# Side-chain swaps in a nanobody against a Salmonella beta strand repeat protein

The target was an autotransporter-associated beta strand repeat-containing protein from Salmonella enterica.

Target sequence: MVKSGDDALALSGANSYTGGTLISSGTLVATNVDALGSGDVTDNATLELNTGGTFDNAISGSGQVVKSGDKTLTLSGSNTYSGGTTISGGTLVATRYQRRYAGRQQR

Starting nanobody, numbered sequentially: QVQLVESGGGLVQAGGSLRLSCAASESLDSIDQMGWFRQAPGPEREFVATIIFEIDRTYYRNSVKGRFTISRDNAKNTVYLQMNNMKPEDTAVYYCAAYVLDPRNPALTDKYWGQGTQVTVSS

Backbone model:
């Protein structure tokens, strides 16, 4: 899926597409942790997550992530996006264990 | 099927205010989001404002933030665009849009347009 254009677009409910998500402009709003299918998210503009639960997709790119709404959201994917994180509502939890696991492993 | 009727367009002097209305033929409970676009002389419709009903959040084009407000009245199945401190660059045909997601295939979105209403801002 490709989100282009300056508008905001919401995806609600669970989606099953596997080709990933590219956000090239505007705001893509997910109101369900499964709204972006199973592929990686390349966020070059704004990804807004207005939902609770666990968001497993890996997020990369130059864009920002906004956590909105009053629910608690866990980001469990491998995240390398560089545009910053804004929490406008609720609680955002990042999985500390994934950072440790991505470090040096031992025999 | 959703039918949309815009009203409230007209001529306004720079610095003035105008309120557009968009009446939907269906309850707003059956619509996922509504928004406003505008088309000045040129090929493309430009995003102005959107309201996402499930989460009751509003989004705006940067050039209208602080001047325009999108709102709704569920009892009248109507969405409004309040336009304040208007400028000549706001001159356009304004279109209401409604989005209805297919609950079985959320990637398939039906988009419905109104007929448009002319807004002209004189200097």

All structures and binding outcomes were computed rather than measured.

## CDR2 and CDR3 contacts

The first variant, Ile55Tyr + Tyr59Met, altered CDR2. Ile55 had packed against target Thr31 and Asn50, while Tyr59 lay against target Ala8, Val29 and Glu48 and hydrogen-bonded to the glutamate. The predicted verdict was greatly reduced binding. No reliable pose emerged, and neither swap could be blamed individually.

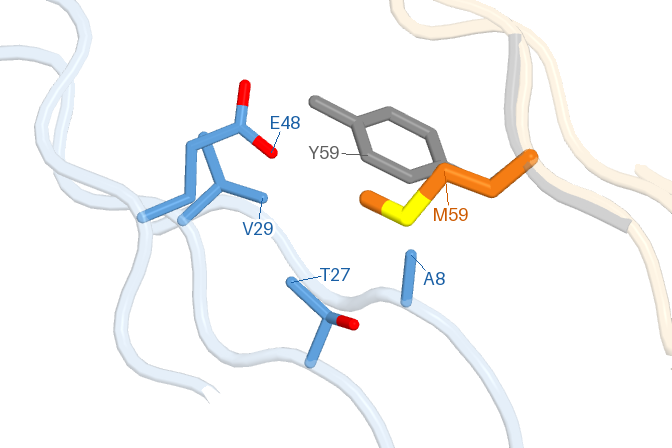
Tyr59Met overlaid on the parent's pose near target Ala8, Val29 and Glu48, with the old side chain gray, the new one orange and target residues blue. Here and below, any dashes link polar atoms that lie close in one sampled model; only those that persist from model to model count as bonds in the text.

Ile55Ala alone shortened the side chain that met target Thr31 and Asn50. For this variant, predicted binding deteriorated sharply. The complex could not be modelled with confidence, suggesting that a methyl group was too small to replace isoleucine's packing.

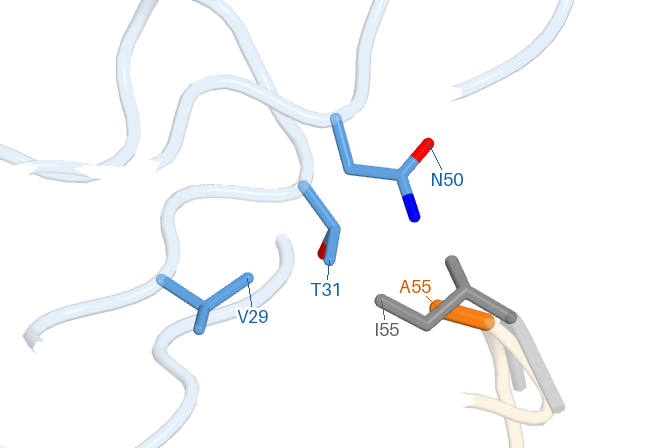
Ile55Ala near target Val29, Thr31 and Asn50.

Leu101Glu + Pro106Gly changed CDR3, where Leu101 had grazed target Ala10 and Ser12 and Pro106 had rested on target Asn15. With these swaps, the nanobody ended up a stronger predicted binder and became the parent for further variants. Glu101 packed against target Leu11 and Ser12, hydrogen-bonding to the Ser12 side chain and the backbone of Ser12 and Gly13. Gly106 hardly reached Asn15. A polar group plausibly suited this exposed loop better than leucine.

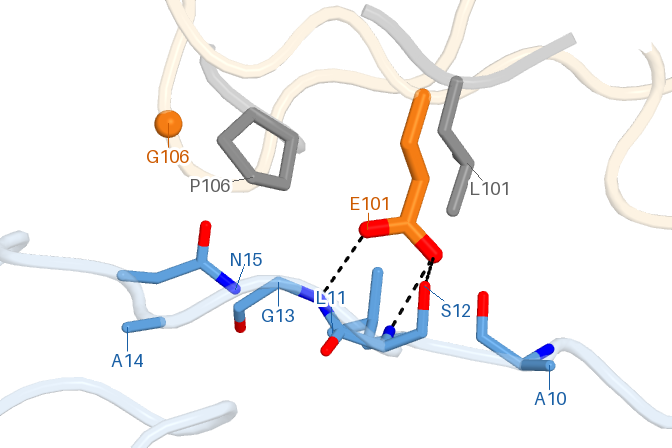
Leu101Glu + Pro106Gly beside target Ala10 through Asn15.

Tyr59Gly + Tyr99Phe removed the ring contacting target Ala8, Val29 and Glu48, along with the hydroxyl of CDR3 Tyr99, which hydrogen-bonded to target Asp7 and packed against Leu9. The pair appeared highly detrimental to predicted binding. No dependable pose was found, perhaps because both tyrosines' hydrogen bonds to target acids were lost together.

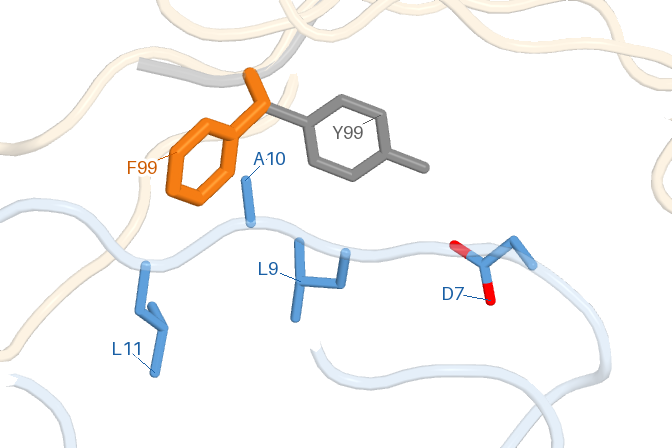
Tyr99Phe overlaid on the parent's pose near target Asp7 and Leu9.

Gly106Pro restored the original residue where glycine had only brushed target Asn15. In terms of predicted binding, this made the nanobody superior to the parent, and it was carried forward. Pro106 packed against target Gly13 and Asn15, and may also have stiffened CDR3. Because the new parent differed from the start only by Leu101Glu, the earlier gain could be credited to the glutamate.

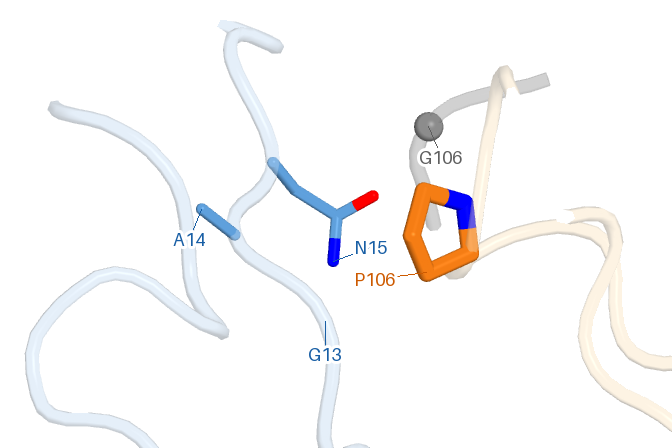
Gly106Pro beside target Gly13, Ala14 and Asn15.

Glu54Gly + Pro103Lys replaced a CDR2 residue hydrogen-bonded to target Thr31 and a CDR3 residue with no persistent target contact. The computed verdict was essentially unchanged binding, and the parent was retained. Neither new residue engaged the target steadily, so the bond to Thr31 seemed dispensable.

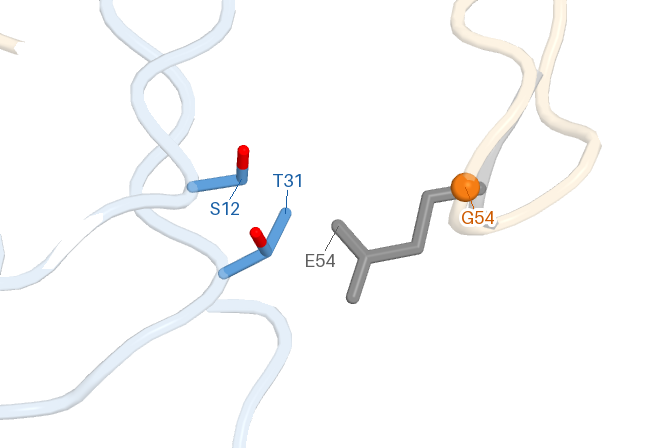
Glu54Gly near target Ser12 and Thr31.

## Positions 59 and 106

Tyr59Pro + Pro106Lys replaced the tyrosine on target Ala8, Val29 and Glu48 and the proline on target Gly13 and Asn15. For this variant, modelled binding deteriorated severely. Pro59 reached only Ala8, and Lys106 only Gly13. Binder Thr50 also lost target Ala8. A new salt bridge from binder Arg61 to target Asp6, and packing of binder Thr109 on target Leu9, apparently could not compensate.

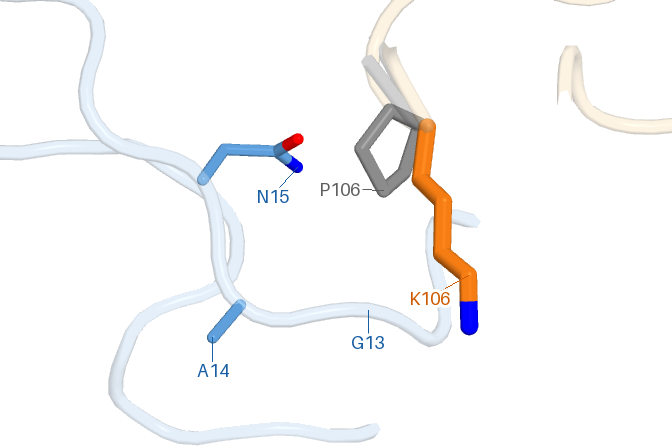
Pro106Lys beside target Gly13, Ala14 and Asn15.

Tyr59Leu + Pro106Lys exchanged the same two residues, this time with a larger aliphatic group at 59. The nanobody ended up a much weaker predicted binder. Leu59 touched target Ala8 and Thr27 but missed Val29 and Glu48, while the Lys106 backbone hydrogen-bonded to target Asn15. Binder Thr50 again lost Ala8, and Glu101 lost its bond to target Gly13. Hydrophobicity alone seemed insufficient at 59, although the lysine may have contributed.

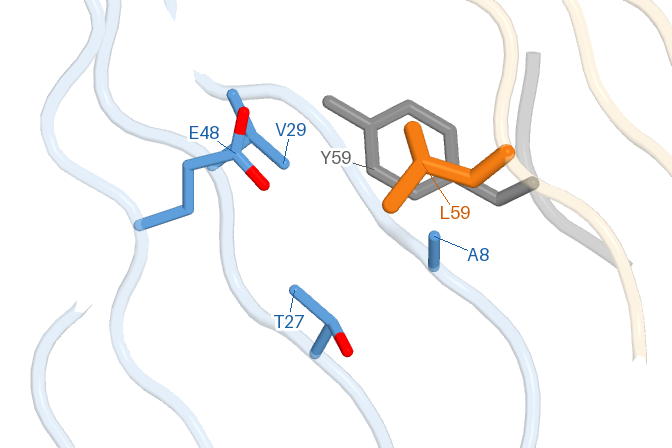
Tyr59Leu near target Ala8, Thr27, Val29 and Glu48.

## The target's Ala8 strand and neighboring loops

Gln33Leu replaced a CDR1 amide that hydrogen-bonded to the backbone of target Ala8 and Ala10. The swap appeared strongly detrimental to predicted binding. It yielded no trustworthy pose, probably because leucine, though similar in size, could not satisfy the strand's polar backbone groups.

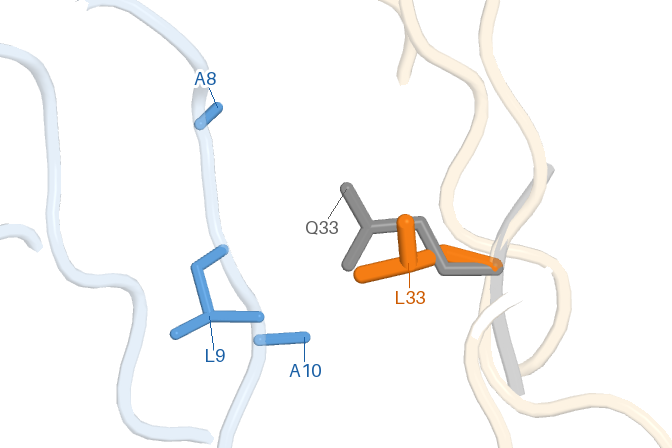
Gln33Leu overlaid on the parent's pose beside target Ala8, Leu9 and Ala10.

Thr50Lys + Glu101Gln altered a CDR2 contact with target Ala8 and the CDR3 hydrogen bonds to target Ser12 and Gly13. In terms of predicted binding, the variant was far inferior to the parent. Lys50 formed a salt bridge with target Asp7 and bonded to the Ala8 backbone, but binder Gln33 and Tyr99 lost their respective bonds to Ala8 and Asp7. Gln101 bonded to target Ala10 and Ser12, losing Gly13 and Leu11. The lysine may have displaced existing partners, though its effect was not isolated.

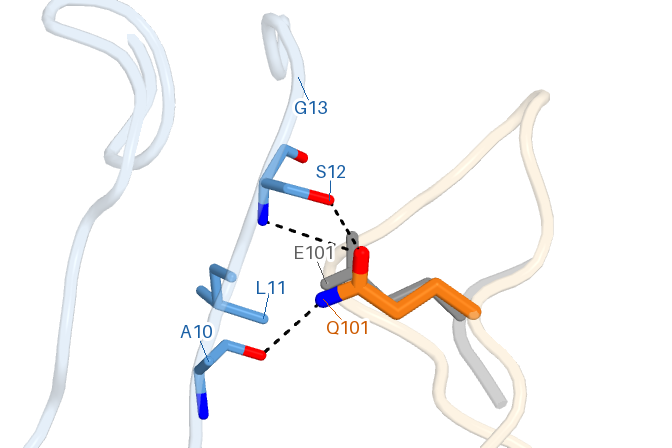
Glu101Gln beside target Ala10, Leu11, Ser12 and Gly13.

Glu54Phe + Ala107Gly changed the residue bonded to target Thr31 and a CDR3 alanine that packed against target Tyr17 and bonded through its backbone to Asn15. The predicted verdict was reduced binding. Phe54 lay against target Ser12 and Thr31. Gly107 kept the backbone bond but lost Tyr17, and binder Glu101 and Pro106 both lost target Gly13, consistent with a looser CDR3.

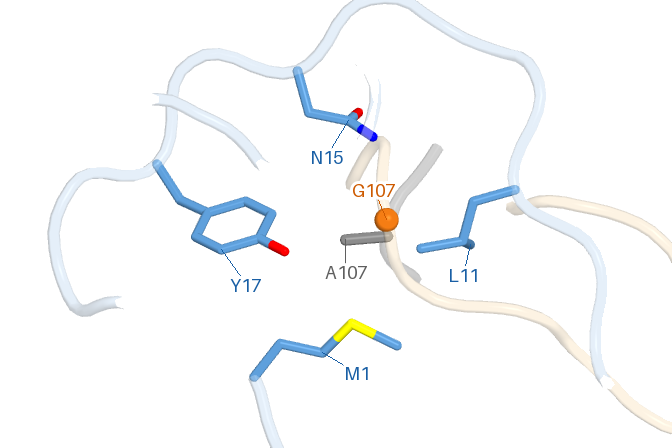
Ala107Gly near target Leu11, Asn15 and Tyr17.

Tyr59Val + Ala107Val shrank the side chain on target Ala8, Val29 and Glu48 and enlarged the one on target Tyr17. For this variant, computed binding deteriorated. Val107 packed against target Met1, Asn15 and Tyr17, but Val59 retained only Ala8. Binder Thr50 lost Ala8, and Tyr99 lost its bond to target Asp7. These losses probably outweighed the added packing.

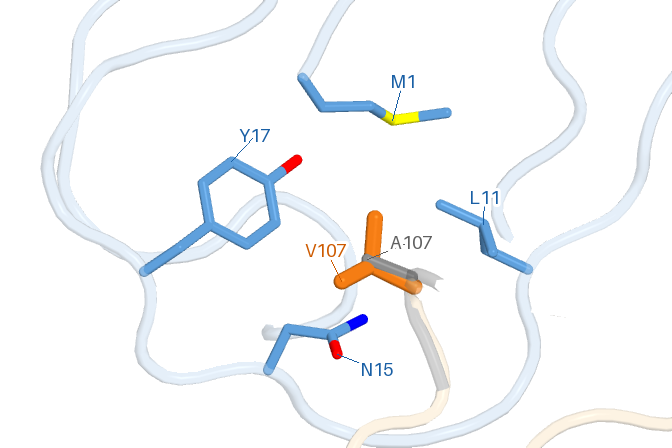
Ala107Val near target Met1, Asn15 and Tyr17.

Thr50Val + Glu54His changed the CDR2 residues that packed against target Ala8 and hydrogen-bonded to target Thr31. With both swaps, the nanobody ended up a stronger predicted binder and became the parent. Val50 kept the Ala8 contact, His54 both bonded to and packed against Thr31, and binder Thr109 gained target Leu9. Valine, shaped like threonine but nonpolar, may have suited the alanine methyl better, although neither swap was tested alone.

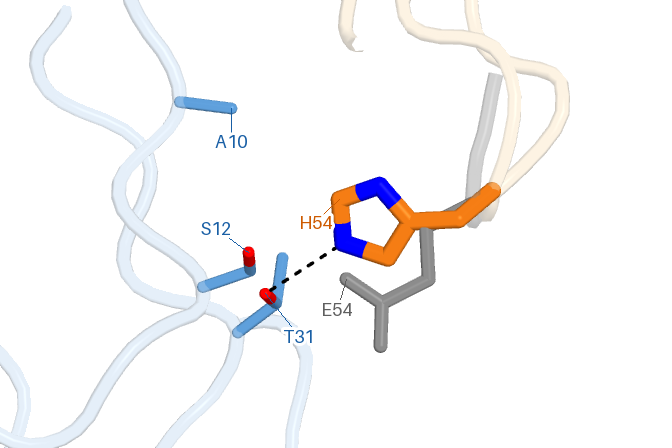
Glu54His near target Ala10, Ser12 and Thr31.

His54Tyr + Glu101Tyr replaced the histidine on target Thr31 and the glutamate bonded to target Ser12 and Gly13. The pair appeared very detrimental to predicted binding. Tyr54 kept only packing on Thr31. Tyr101 touched target Leu11 and bonded to Asn15, but abandoned Ser12 and Gly13. Binder Pro106 also lost Gly13 and Ala107 lost its Asn15 bond, suggesting that the bulky ring at 101 had shifted CDR3.

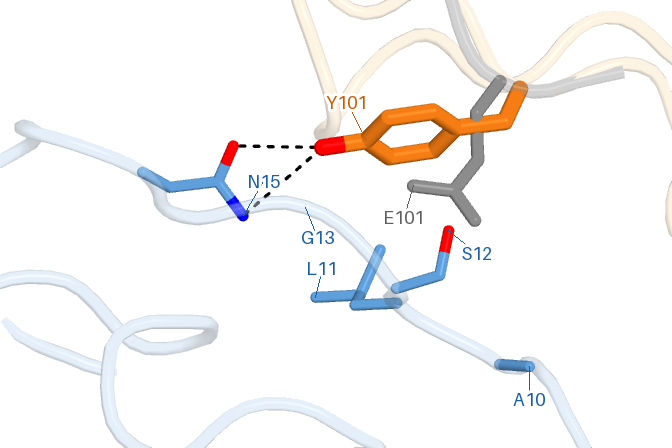
Glu101Tyr near target Leu11, Ser12, Gly13 and Asn15.

## Around target Glu48, Asp7 and Leu9

Arg57Lys + Tyr99Phe made two conservative swaps. CDR2 Arg57 had formed a salt bridge with target Glu48 and packed against Ser68, while Tyr99 contacted target Asp7 and Leu9. In terms of predicted binding, the variant was inferior to the parent. Lys57 kept the salt bridge but lost Ser68. Phe99 kept Leu9 but could not bond to Asp7, and binder Lys111 lost its salt bridge to that aspartate. Leaving Asp7 with fewer polar partners was a plausible cause.

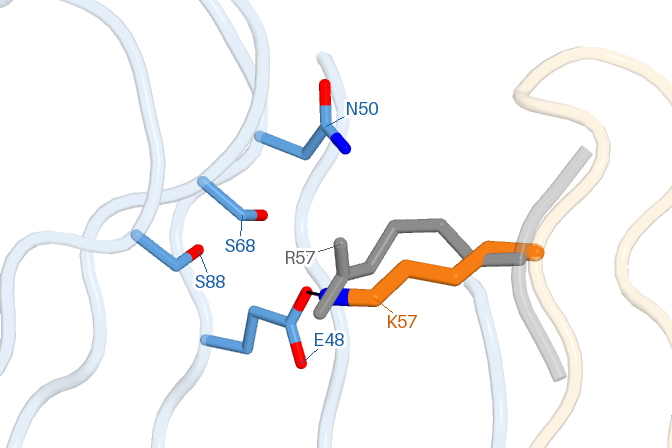
Arg57Lys near target Glu48, Asn50 and Ser68.

Tyr59Leu + Tyr99Glu replaced the tyrosines hydrogen-bonded to target Glu48 and Asp7, respectively. The computed verdict was greatly reduced binding. No credible pose was obtained. Besides removing both rings, the pair probably placed a repelling negative charge near Asp7.

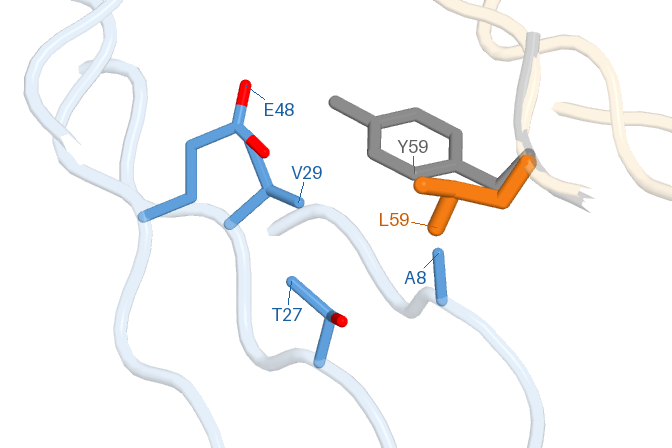
Tyr59Leu overlaid on the parent's pose near target Ala8, Val29 and Glu48.

Tyr59Arg alone put a positive charge in place of the ring on target Ala8, Val29 and Glu48. For this variant, predicted binding deteriorated markedly. Arg59 formed a salt bridge with Glu48, packed against Ala8 and bonded to target Thr27. However, it missed Val29, and binder Val50 lost Ala8. Charge pairing apparently could not replace tyrosine's flat packing surface.

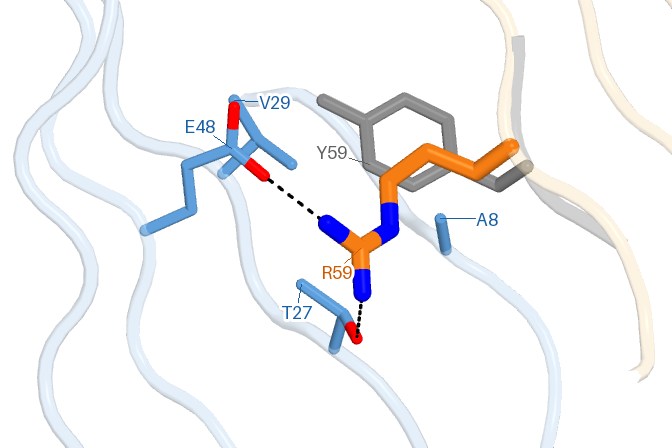
Tyr59Arg near target Ala8, Thr27, Val29 and Glu48.

His54Gly + Thr109Val removed the side chain on target Thr31 and made a CDR3 contact with target Leu9 more hydrophobic. The nanobody ended up with predicted binding much like that of the parent, which was retained. Gly54 made no lasting contact, and Val109 still packed against Leu9. Position 54 again seemed to contribute little, unless the two swaps offset each other.

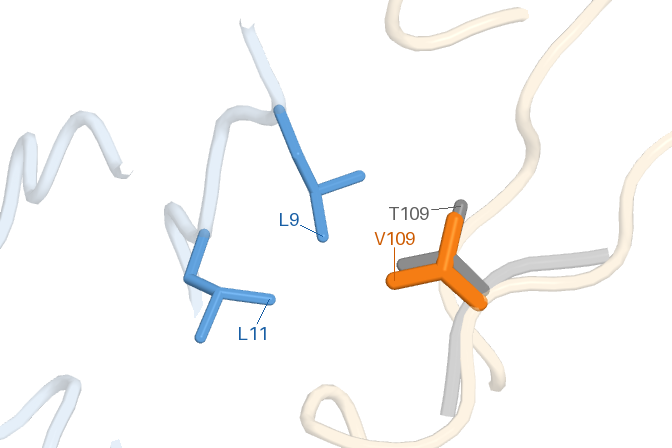
Thr109Val near target Leu9 and Leu11.

## What the target favored

The best design carried Thr50Val + Glu54His + Leu101Glu. It had a confidently modelled interface and was predicted to bind far better than the starting nanobody.

Final sequence: QVQLVESGGGLVQAGGSLRLSCAASESLDSIDQMGWFRQAPGPEREFVAVIIFHIDRTYYRNSVKGRFTISRDNAKNTVYLQMNNMKPEDTAVYYCAAYVEDPRNPALTDKYWGQGTQVTVSS

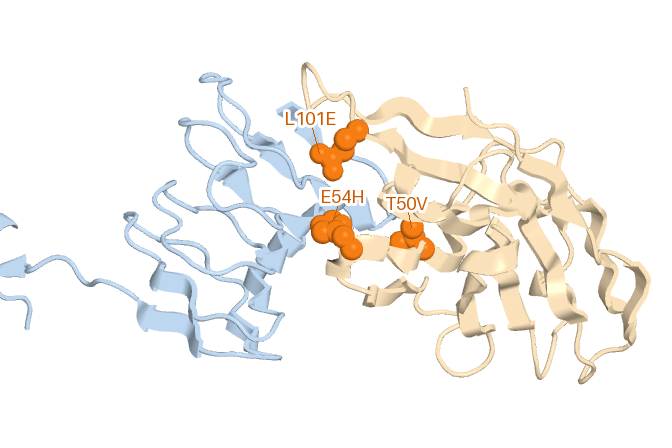
The final complex, with the target pale blue, the binder pale orange and the side chains changed from the start as orange spheres.

The predictions favored a hydrogen-bonding amide at binder position 33 for the backbone of target Ala8 and Ala10, isoleucine's bulk at 55 against target Thr31 and Asn50, and tyrosine at 59 to span target Ala8, Val29 and Glu48. Every variant lacking Tyr59 fared worse. In CDR3, they favored glutamate at 101 for the target's Ser12–Gly13 loop and proline at 106 against target Gly13 and Asn15.

Paired swaps gave less certain support for a compact nonpolar residue at 50, arginine at 57 beside target Glu48, tyrosine at 99 beside target Asp7, and alanine at 107 against target Tyr17. Binder Phe37 and Phe47, which packed against the target's Asp6–Asp7 loop, were never varied. Positions 54, 103 and 109 seemed to tolerate some change, although variants with phenylalanine or tyrosine at 54 fared worse.

Overall, the predictions argued against nonpolar side chains where the target's backbone needed hydrogen bonds, against trimming the packing at 55 or 59, and against adding salt bridges at the expense of established contacts.